# Editing an antibody Fv against a MORN repeat protein

A charged protein surface is hard to bind because water already satisfies it. Every lysine, arginine or backbone amide that a binder covers must find a replacement partner. This was the problem posed by a MORN repeat-containing protein from Cryobacterium, whose strands and loops presented a largely basic site with some acidic and nonpolar side chains among them.

Target, possibly a single domain of the protein: MPQLNDDHRPGGEHTERYADGGIKATGHRVNGELEGYWEWFRKDGSKMRSGYFSHSVQVGEWITYNRSSEPHKTTQLKPPPATG

Starting Fv: VH: EVQLQESGPSLVKPSQTLSLTCSVTGDDVEDDEWSWIRKFPGNKLEYMGYIILEGITGYHPSLKSRISITRDTSKNQHYLQLSSVTTEDTATYYCANEGFDYWGEGTLVTVSA VL: DIVLTQSPATLSVTPGDSVSLSCRASQSVSKLLHWYQQKSHESPRLLIKYASTRASGIPSRFSGSGSGTDFTLSINSVETEDFGMYFCQQGSSEPYTFGGGTKLEIK

Backbone model:
């Protein structure tokens, strides 16, 4: 699981930034767990990876991007387990 | 300009662990996805796995029980370990960045008794 | 696993000839099909990304086409430096796979 700077809010939008203020990661957390759509960026601002979480488990479509922010590889993971 | 260079032993005995290093210059190892690919005798290429973000990995299912990809951000390197090797693991091993537009020069590893 | 079948396995040509190399996927890979050249004792070199977009620095004599399951790499007026192996690779579904390659050799 990715290790982000956690602001410890029970839920809501989370943005992690590099020291210069550029976005490193953005998405939502619910009770400390990664939930829904998330994006990660390189230091130069190019998109690096995006995908979906359910209870911090990678699910759905995951995309890895090249340094021009073009999708290069995709994978489709199983739907979330019924028990989560 | 990104450059990648593999290093490690060229000969490994069966049942041992193959350990290789990829040294990265021109980019930070934490700022991209890094992959290992190998080429078998007979020109068959196999994508082995990757490391990205805070150390998240993904591995080829046939290797999942034997493979480990790690990194050291202070040395700007990432590593491949493949345990319990057999002669079928004889191959040229490459490291590459996400878009596969930068590859290391490759290192031939022979597994032989 | 998605199997990429490249044909022909070997293609013998004279410099100046124009050639086409085929890559057929066992199921759709959409446009996530990439082409690499590998010369003897060298690392693979990205030629074409996303079926048809030339990678940086690749001469215009190389072009790619196709979508879904049937893809073609074309080399217009082969030059001596073009001889070597050509591989296709899919990024659509894990495990990502390469084709078996086409050897382009001098006649």

All structures and outcomes here were computed, and no affinity was measured. Numbering is sequential along each chain and follows no antibody scheme. Binder residues carry the label VH or VL, and other numbered residues belong to the target. Each mutant was made from, and compared with, the best design up to that point, called the parent sequence.

## 1. VH E98Y

VH Glu98, in CDR-H3, formed a salt bridge with the target's Lys73, hydrogen-bonded to His72 and lay against Thr64 and Tyr65. With E98Y introduced, the predicted affinity fell steeply, and the edit was discarded.

The mutant could not be placed reliably on the target, so its contacts were unknown. Tyrosine probably both deprived Lys73 of a counter-charge and crowded the space around it.

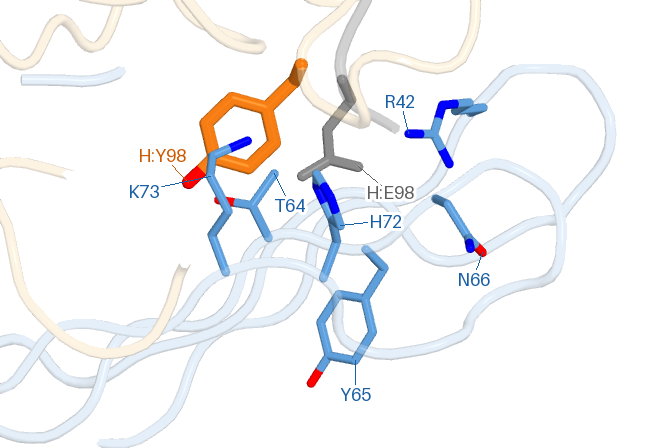
VH E98Y laid onto the earlier design's pose near target Thr64, His72 and Lys73, with the old side chain gray, the new one orange and target residues blue. The close-ups each come from a single predicted structure, whose polar contacts are dashed; the discussion ignores those that don't recur across predictions.

## 2. VL Y96D

VL Tyr96, in CDR-L3, rested against the target's Lys73 and hydrogen-bonded to the backbone of Thr74. Following Y96D, the complex was predicted to be less stable, and tyrosine stayed.

No trustworthy binding geometry emerged. An acid beside a lysine looks attractive, but aspartate is short and presumably could replace neither the ring's surface nor the reach of its hydroxyl.

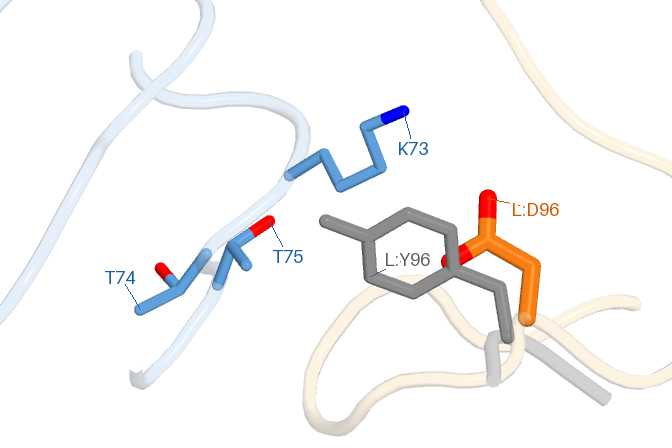
VL Y96D with target Lys73, Thr74 and Thr75.

## 3. VL Y50R

VL Tyr50, in CDR-L2, lay against the target's Glu70 and Pro71 and hydrogen-bonded to Asn66 and the Pro71 backbone. Y50R was computed to stabilize binding, and this mutant became the parent sequence.

Arginine still touched Glu70 and Pro71 but made neither hydrogen bond. Elsewhere, VH Tyr47 gained a hydrogen bond to Lys73, while VH Asp31 lost its bonds to Arg67. The likely advantage was a positive charge beside Glu70, an acidic spot in a basic site, although this model showed no salt bridge between them.

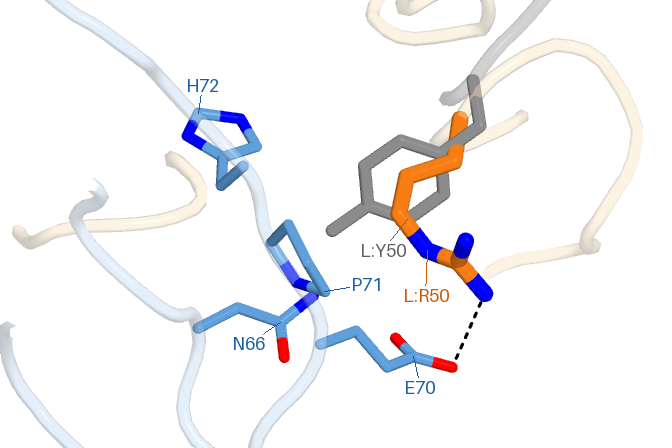
VL Y50R with target Asn66, Glu70, Pro71 and His72.

## 4. VL S92N

VL Ser92, in CDR-L3, hydrogen-bonded through its backbone to the target's Thr74. With S92N introduced, the predicted affinity held about steady, and the parent sequence was retained.

Asparagine made the same bond and added nothing. A main-chain interaction can survive a change of side chain as long as the loop keeps its shape.

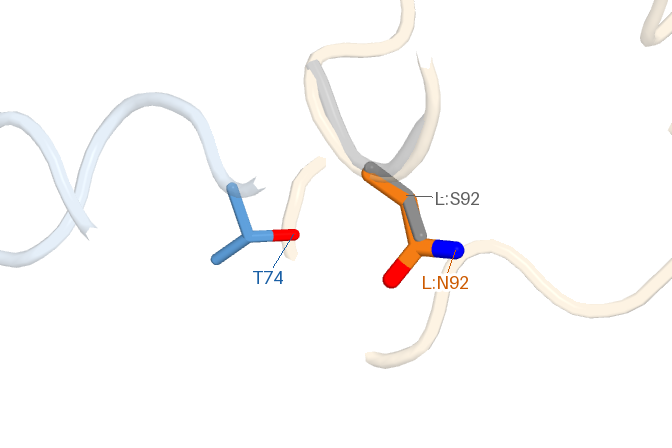
VL S92N with target Thr74.

## 5. VH F100D

VH Phe100, in CDR-H3, had no consistent contact with the target. Following F100D, the modelled complex was more stable, and the edit joined VL Y50R in the parent sequence.

Aspartate settled against the target's Asn66 and Arg67 and hydrogen-bonded to the Arg67 backbone. VH Asp31 recovered its salt bridge with Arg67 and VH Ser35 bonded to Lys73, although VH Glu98 no longer lay against Thr64, Tyr65 and His72. A small acid apparently suited this polar, basic loop better than an unengaged ring.

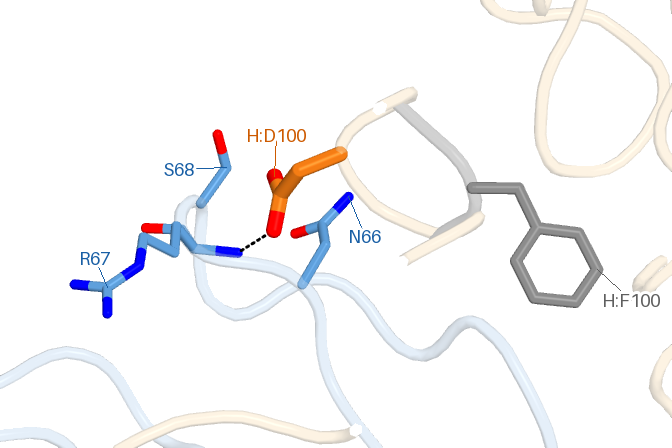
VH F100D with target Asn66, Arg67 and Ser68, the old binder laid onto the new pose.

## 6. VH G99S

VH Gly99, in CDR-H3, made a backbone hydrogen bond to the target's Asn66. G99S was roughly neutral for predicted binding and was not kept.

Serine touched His72 in place of that bond. VL His34 and VL Arg50 gained hydrogen bonds, while VH Asp31 lost bonds to Arg42 and Arg67. The gains and losses seemed to cancel.

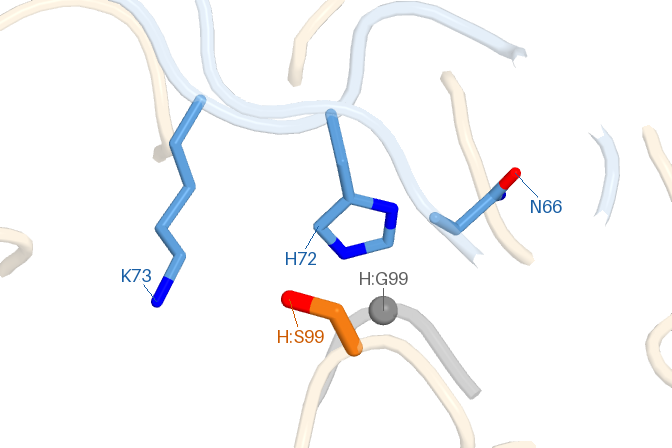
VH G99S with target Asn66, His72 and Lys73.

## 7. VH D32Q

VH Asp32, in CDR-H1, formed salt bridges with the target's Arg42 and Arg67. With D32Q introduced, the computed affinity scarcely moved, and aspartate remained.

Glutamine gave up the salt bridges but stayed against Arg42 and hydrogen-bonded to it. Neighboring acids in CDR-H1 may have made this particular charge dispensable.

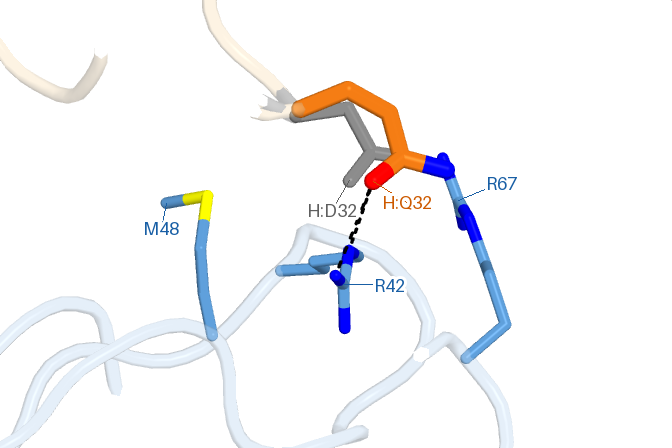
VH D32Q with target Arg42, Met48 and Arg67.

## 8. VL Y96G

In the parent sequence, VL Tyr96 now lay against the target's Lys73 and Thr74, still bonded to the Thr74 backbone. Following Y96G, the predicted stability of the complex dropped, and the edit was set aside.

Glycine made no lasting contact, and Lys73 also lost its bonds to VH Ser35 and VH Glu98. The ring may therefore have helped hold the lysine among its VH partners, a role that aspartate would also have filled poorly.

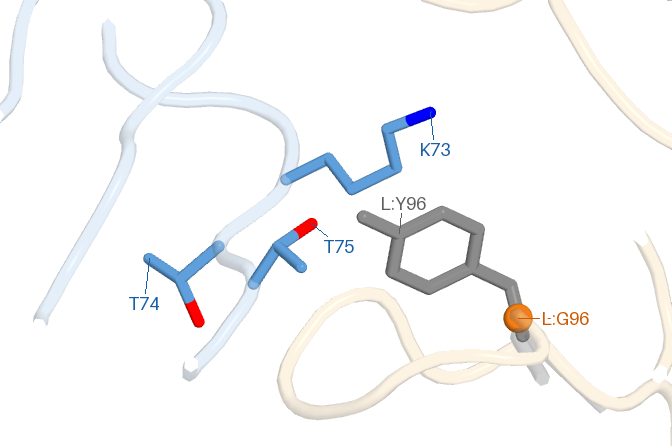
VL Y96G with target Lys73, Thr74 and Thr75.

## 9. VL H34Q

VL His34, in CDR-L1, touched the target's His72 and hydrogen-bonded to its backbone. H34Q had little effect on predicted binding, so the parent sequence stood.

Glutamine only grazed His72, and some VH bonds to Arg42, Arg67 and Lys73 lapsed as VH Asp31 gained one to Tyr18. The contacts did not explain why these losses cost so little.

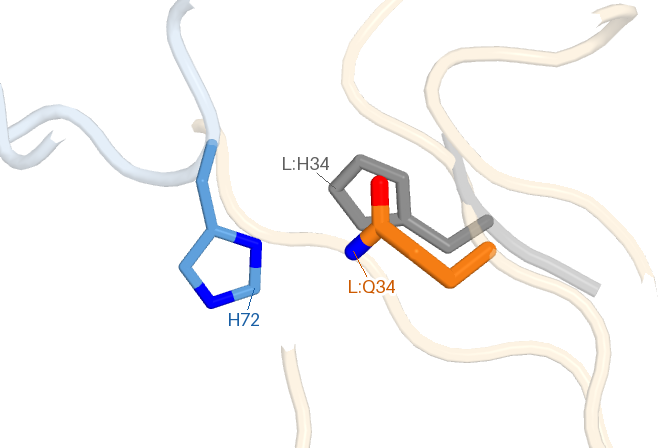
VL H34Q with target His72.

## 10. VL Y96R

The next edit exchanged VL Tyr96, with its contacts to the target's Lys73 and Thr74, for arginine. With Y96R introduced, the predicted affinity fell sharply, and the mutant was dropped.

Arginine reached Lys73 but brought a positive charge close to it and made no bond to Thr74. Repulsion, added to the loss of the tyrosine, plausibly explains why this edit cost more than aspartate or glycine had.

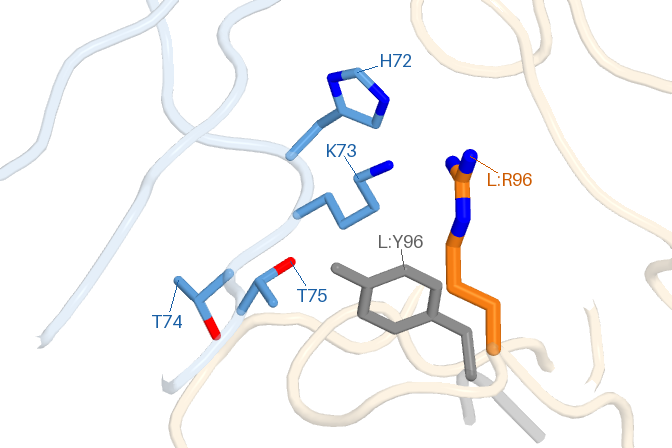
VL Y96R with target His72, Lys73, Thr74 and Thr75.

## 11. VL S92I

VL Ser92, bonded through its main chain to the target's Thr74, was next replaced by a branched, nonpolar residue. Following S92I, the modelled complex was about equally stable, and serine stayed.

The backbone bond persisted, and VH Glu33 came into closer contact with Lys73. The isoleucine side chain, like asparagine, apparently found nothing on the target to engage.

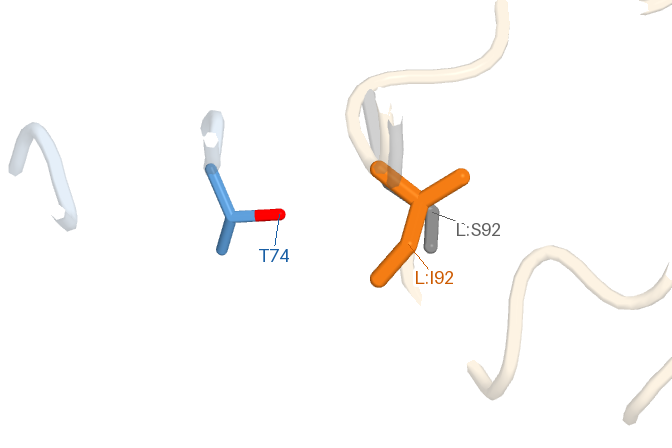
VL S92I with target Thr74.

## 12. VH D100G

VH Asp100 lay against the target's Asn66 and Arg67 and bonded to the Arg67 backbone. D100G was predicted to destabilize binding and was not carried forward.

Glycine lost these contacts. Salt bridges from VH Glu30 to Lys43 and from VH Asp31 to Arg67 also vanished, and new contacts to Arg49, Gln58 and Lys73 did not compensate. The benefit of F100D thus seemed to come from aspartate itself, beyond the mere removal of a bulky ring.

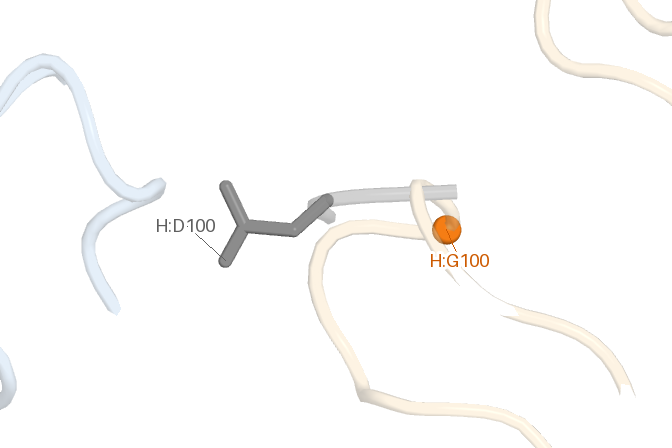
VH D100G, the old binder laid onto the new pose, with no target residue close enough to be drawn.

## 13. VH L53M

VH Leu53, in CDR-H2, nestled against the target's Trp40, Met48 and Arg49. With L53M introduced, the computed affinity declined, and leucine was retained.

Methionine still met Trp40 and Met48 but touched Lys24 in place of Arg49, while CDR-H1 lost contacts with Arg42 and Lys43. Both side chains are hydrophobic, so the difference probably lay in shape, with compact, branched leucine fitting better than a longer, flexible chain.

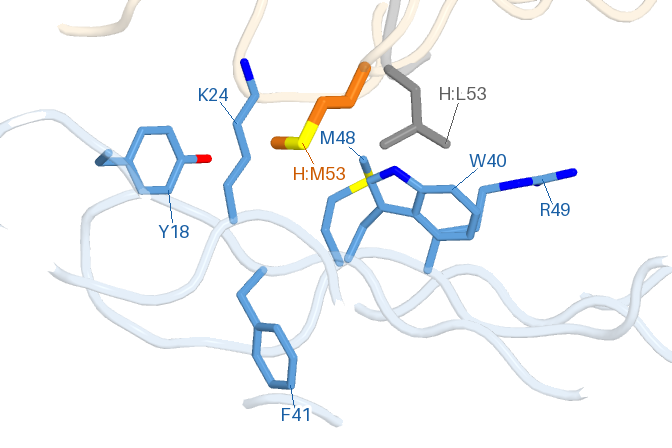
VH L53M with target Lys24, Trp40, Met48 and Arg49.

## 14. VH G99L

VH Gly99, whose backbone bonded to the target's Asn66, was this time changed to leucine. Following G99L, the predicted stability was essentially unchanged, and the edit was not adopted.

Leucine touched Thr64, Asn66, His72 and Lys73, but the backbone bond disappeared, as did VH Asp31's contacts with Arg42. As with serine, new side-chain contact seemed only to offset what was lost.

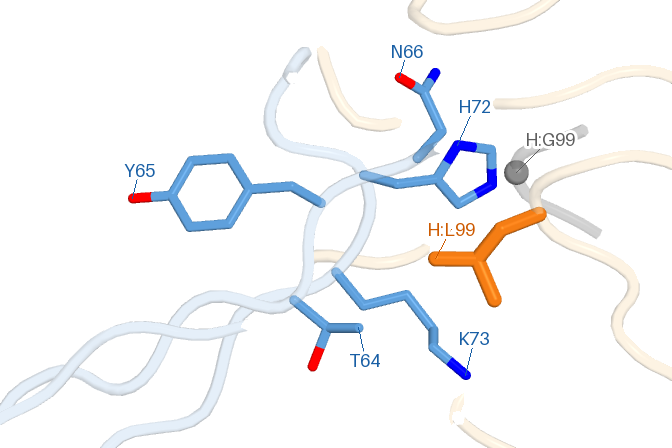
VH G99L with target Thr64, Asn66, His72 and Lys73.

## 15. VL G91E

VL Gly91, in CDR-L3, shared a backbone-to-backbone hydrogen bond with the target's Thr74. G91E proved about neutral for computed binding, and glycine remained.

Glutamate preserved that bond and added a salt bridge to Lys73. Because VH Glu33 and VH Glu98 already paired with this lysine, another acid may have earned no more than it cost to strip of water.

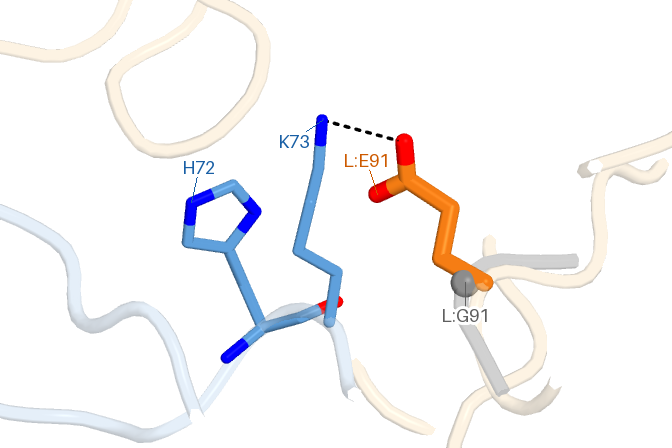
VL G91E with target His72 and Lys73.

## 16. VL L32F

VL Leu32, in CDR-L1, rested against the target's His72 and Thr74. With L32F introduced, the predicted affinity stayed much the same, and so did the parent sequence.

Phenylalanine kept those contacts and extended to Pro71. VL Arg50 gained a bond to the Pro71 backbone, while VL Glu94 lost one to Thr75. There appeared to be room for a ring but no net reward.

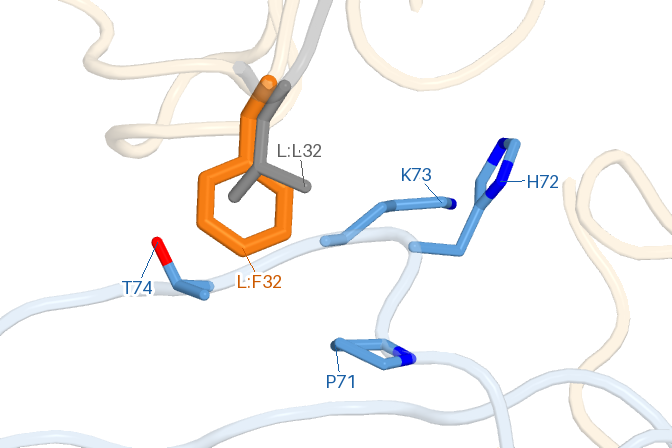
VL L32F with target Pro71, His72 and Thr74.

## 17. VL S92L

VL Ser92, which held the target's Thr74 by a backbone bond, was changed to leucine. Following S92L, the complex was predicted to be about as stable as before, and the edit was not kept.

The bond again survived. Serine, asparagine, isoleucine and leucine had behaved alike, suggesting that the main chain did the work here.

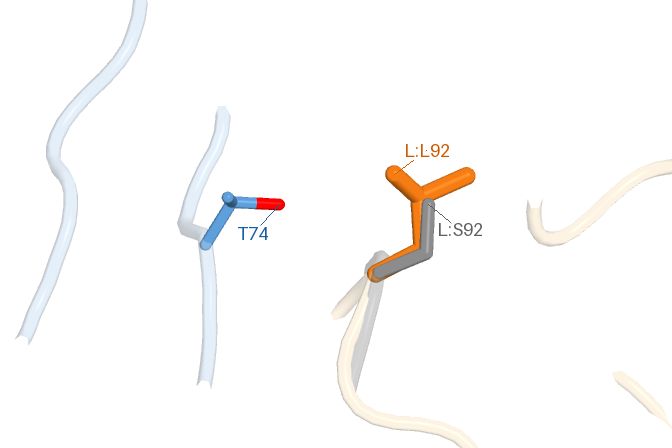
VL S92L with target Thr74.

## 18. VH D31Q

VH Asp31, in CDR-H1, touched the target's Arg42 and Lys43, made backbone-mediated hydrogen bonds with both, and formed a salt bridge with Arg67. D31Q was close to neutral for predicted binding, and aspartate stayed.

Glutamine kept the hydrogen bonds and added one to Tyr18, though the Arg67 salt bridge was lost, along with that between VH Glu30 and Lys43. As at VH position 32, a neutral amide could apparently stand in for a single acid.

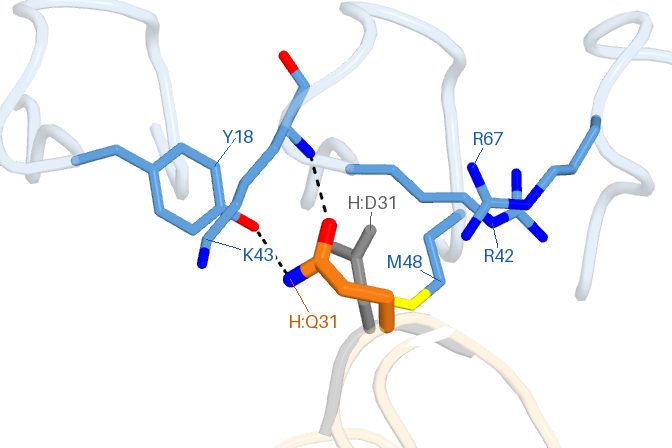
VH D31Q with target Tyr18, Arg42, Lys43 and Arg67.

## The final design

The best design was mutant 5, carrying VL Y50R and VH F100D. It was predicted to bind far better than the starting Fv, and its interface, which included a salt bridge from VL Arg50 to the target's Glu70, was modelled with confidence.

Final Fv: VH: EVQLQESGPSLVKPSQTLSLTCSVTGDDVEDDEWSWIRKFPGNKLEYMGYIILEGITGYHPSLKSRISITRDTSKNQHYLQLSSVTTEDTATYYCANEGDDYWGEGTLVTVSA VL: DIVLTQSPATLSVTPGDSVSLSCRASQSVSKLLHWYQQKSHESPRLLIKRASTRASGIPSRFSGSGSGTDFTLSINSVETEDFGMYFCQQGSSEPYTFGGGTKLEIK

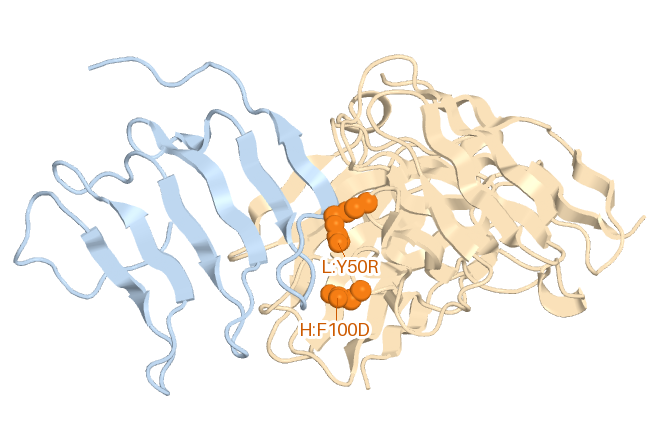
The final complex, with the target pale blue, the binder pale orange and the side chains that differ from the start as orange spheres.

## What the predictions favor at this site

The predictions favored a binder that surrounded the target's Lys73 with acids and an aromatic ring. VH Glu98 supplied a counter-charge, alongside VH Glu33, while the tyrosine at VL 96 covered the lysine and bonded to the Thr74 backbone. The loops called for matching charges, with aspartate at VH 100 beside Asn66 and Arg67 and arginine at VL 50 beside Glu70. The patch around Trp40 and Met48 preferred leucine to methionine at VH 53.

The acidic CDR-H1 faced Arg42, Lys43 and Arg67, yet tolerated glutamine at either VH 31 or VH 32. VL 91 and VL 92 held Thr74 through their backbones and accepted every side chain tried. Extra bulk at VH 99 or VL 32, or another acid beside Lys73, brought no predicted gain.

The changes to avoid, by these predictions, were above all a positive charge at VL 96 and tyrosine in place of VH Glu98, followed by shrinking VL Tyr96, removing the side chain of VH Asp100 and exchanging VH Leu53 for methionine.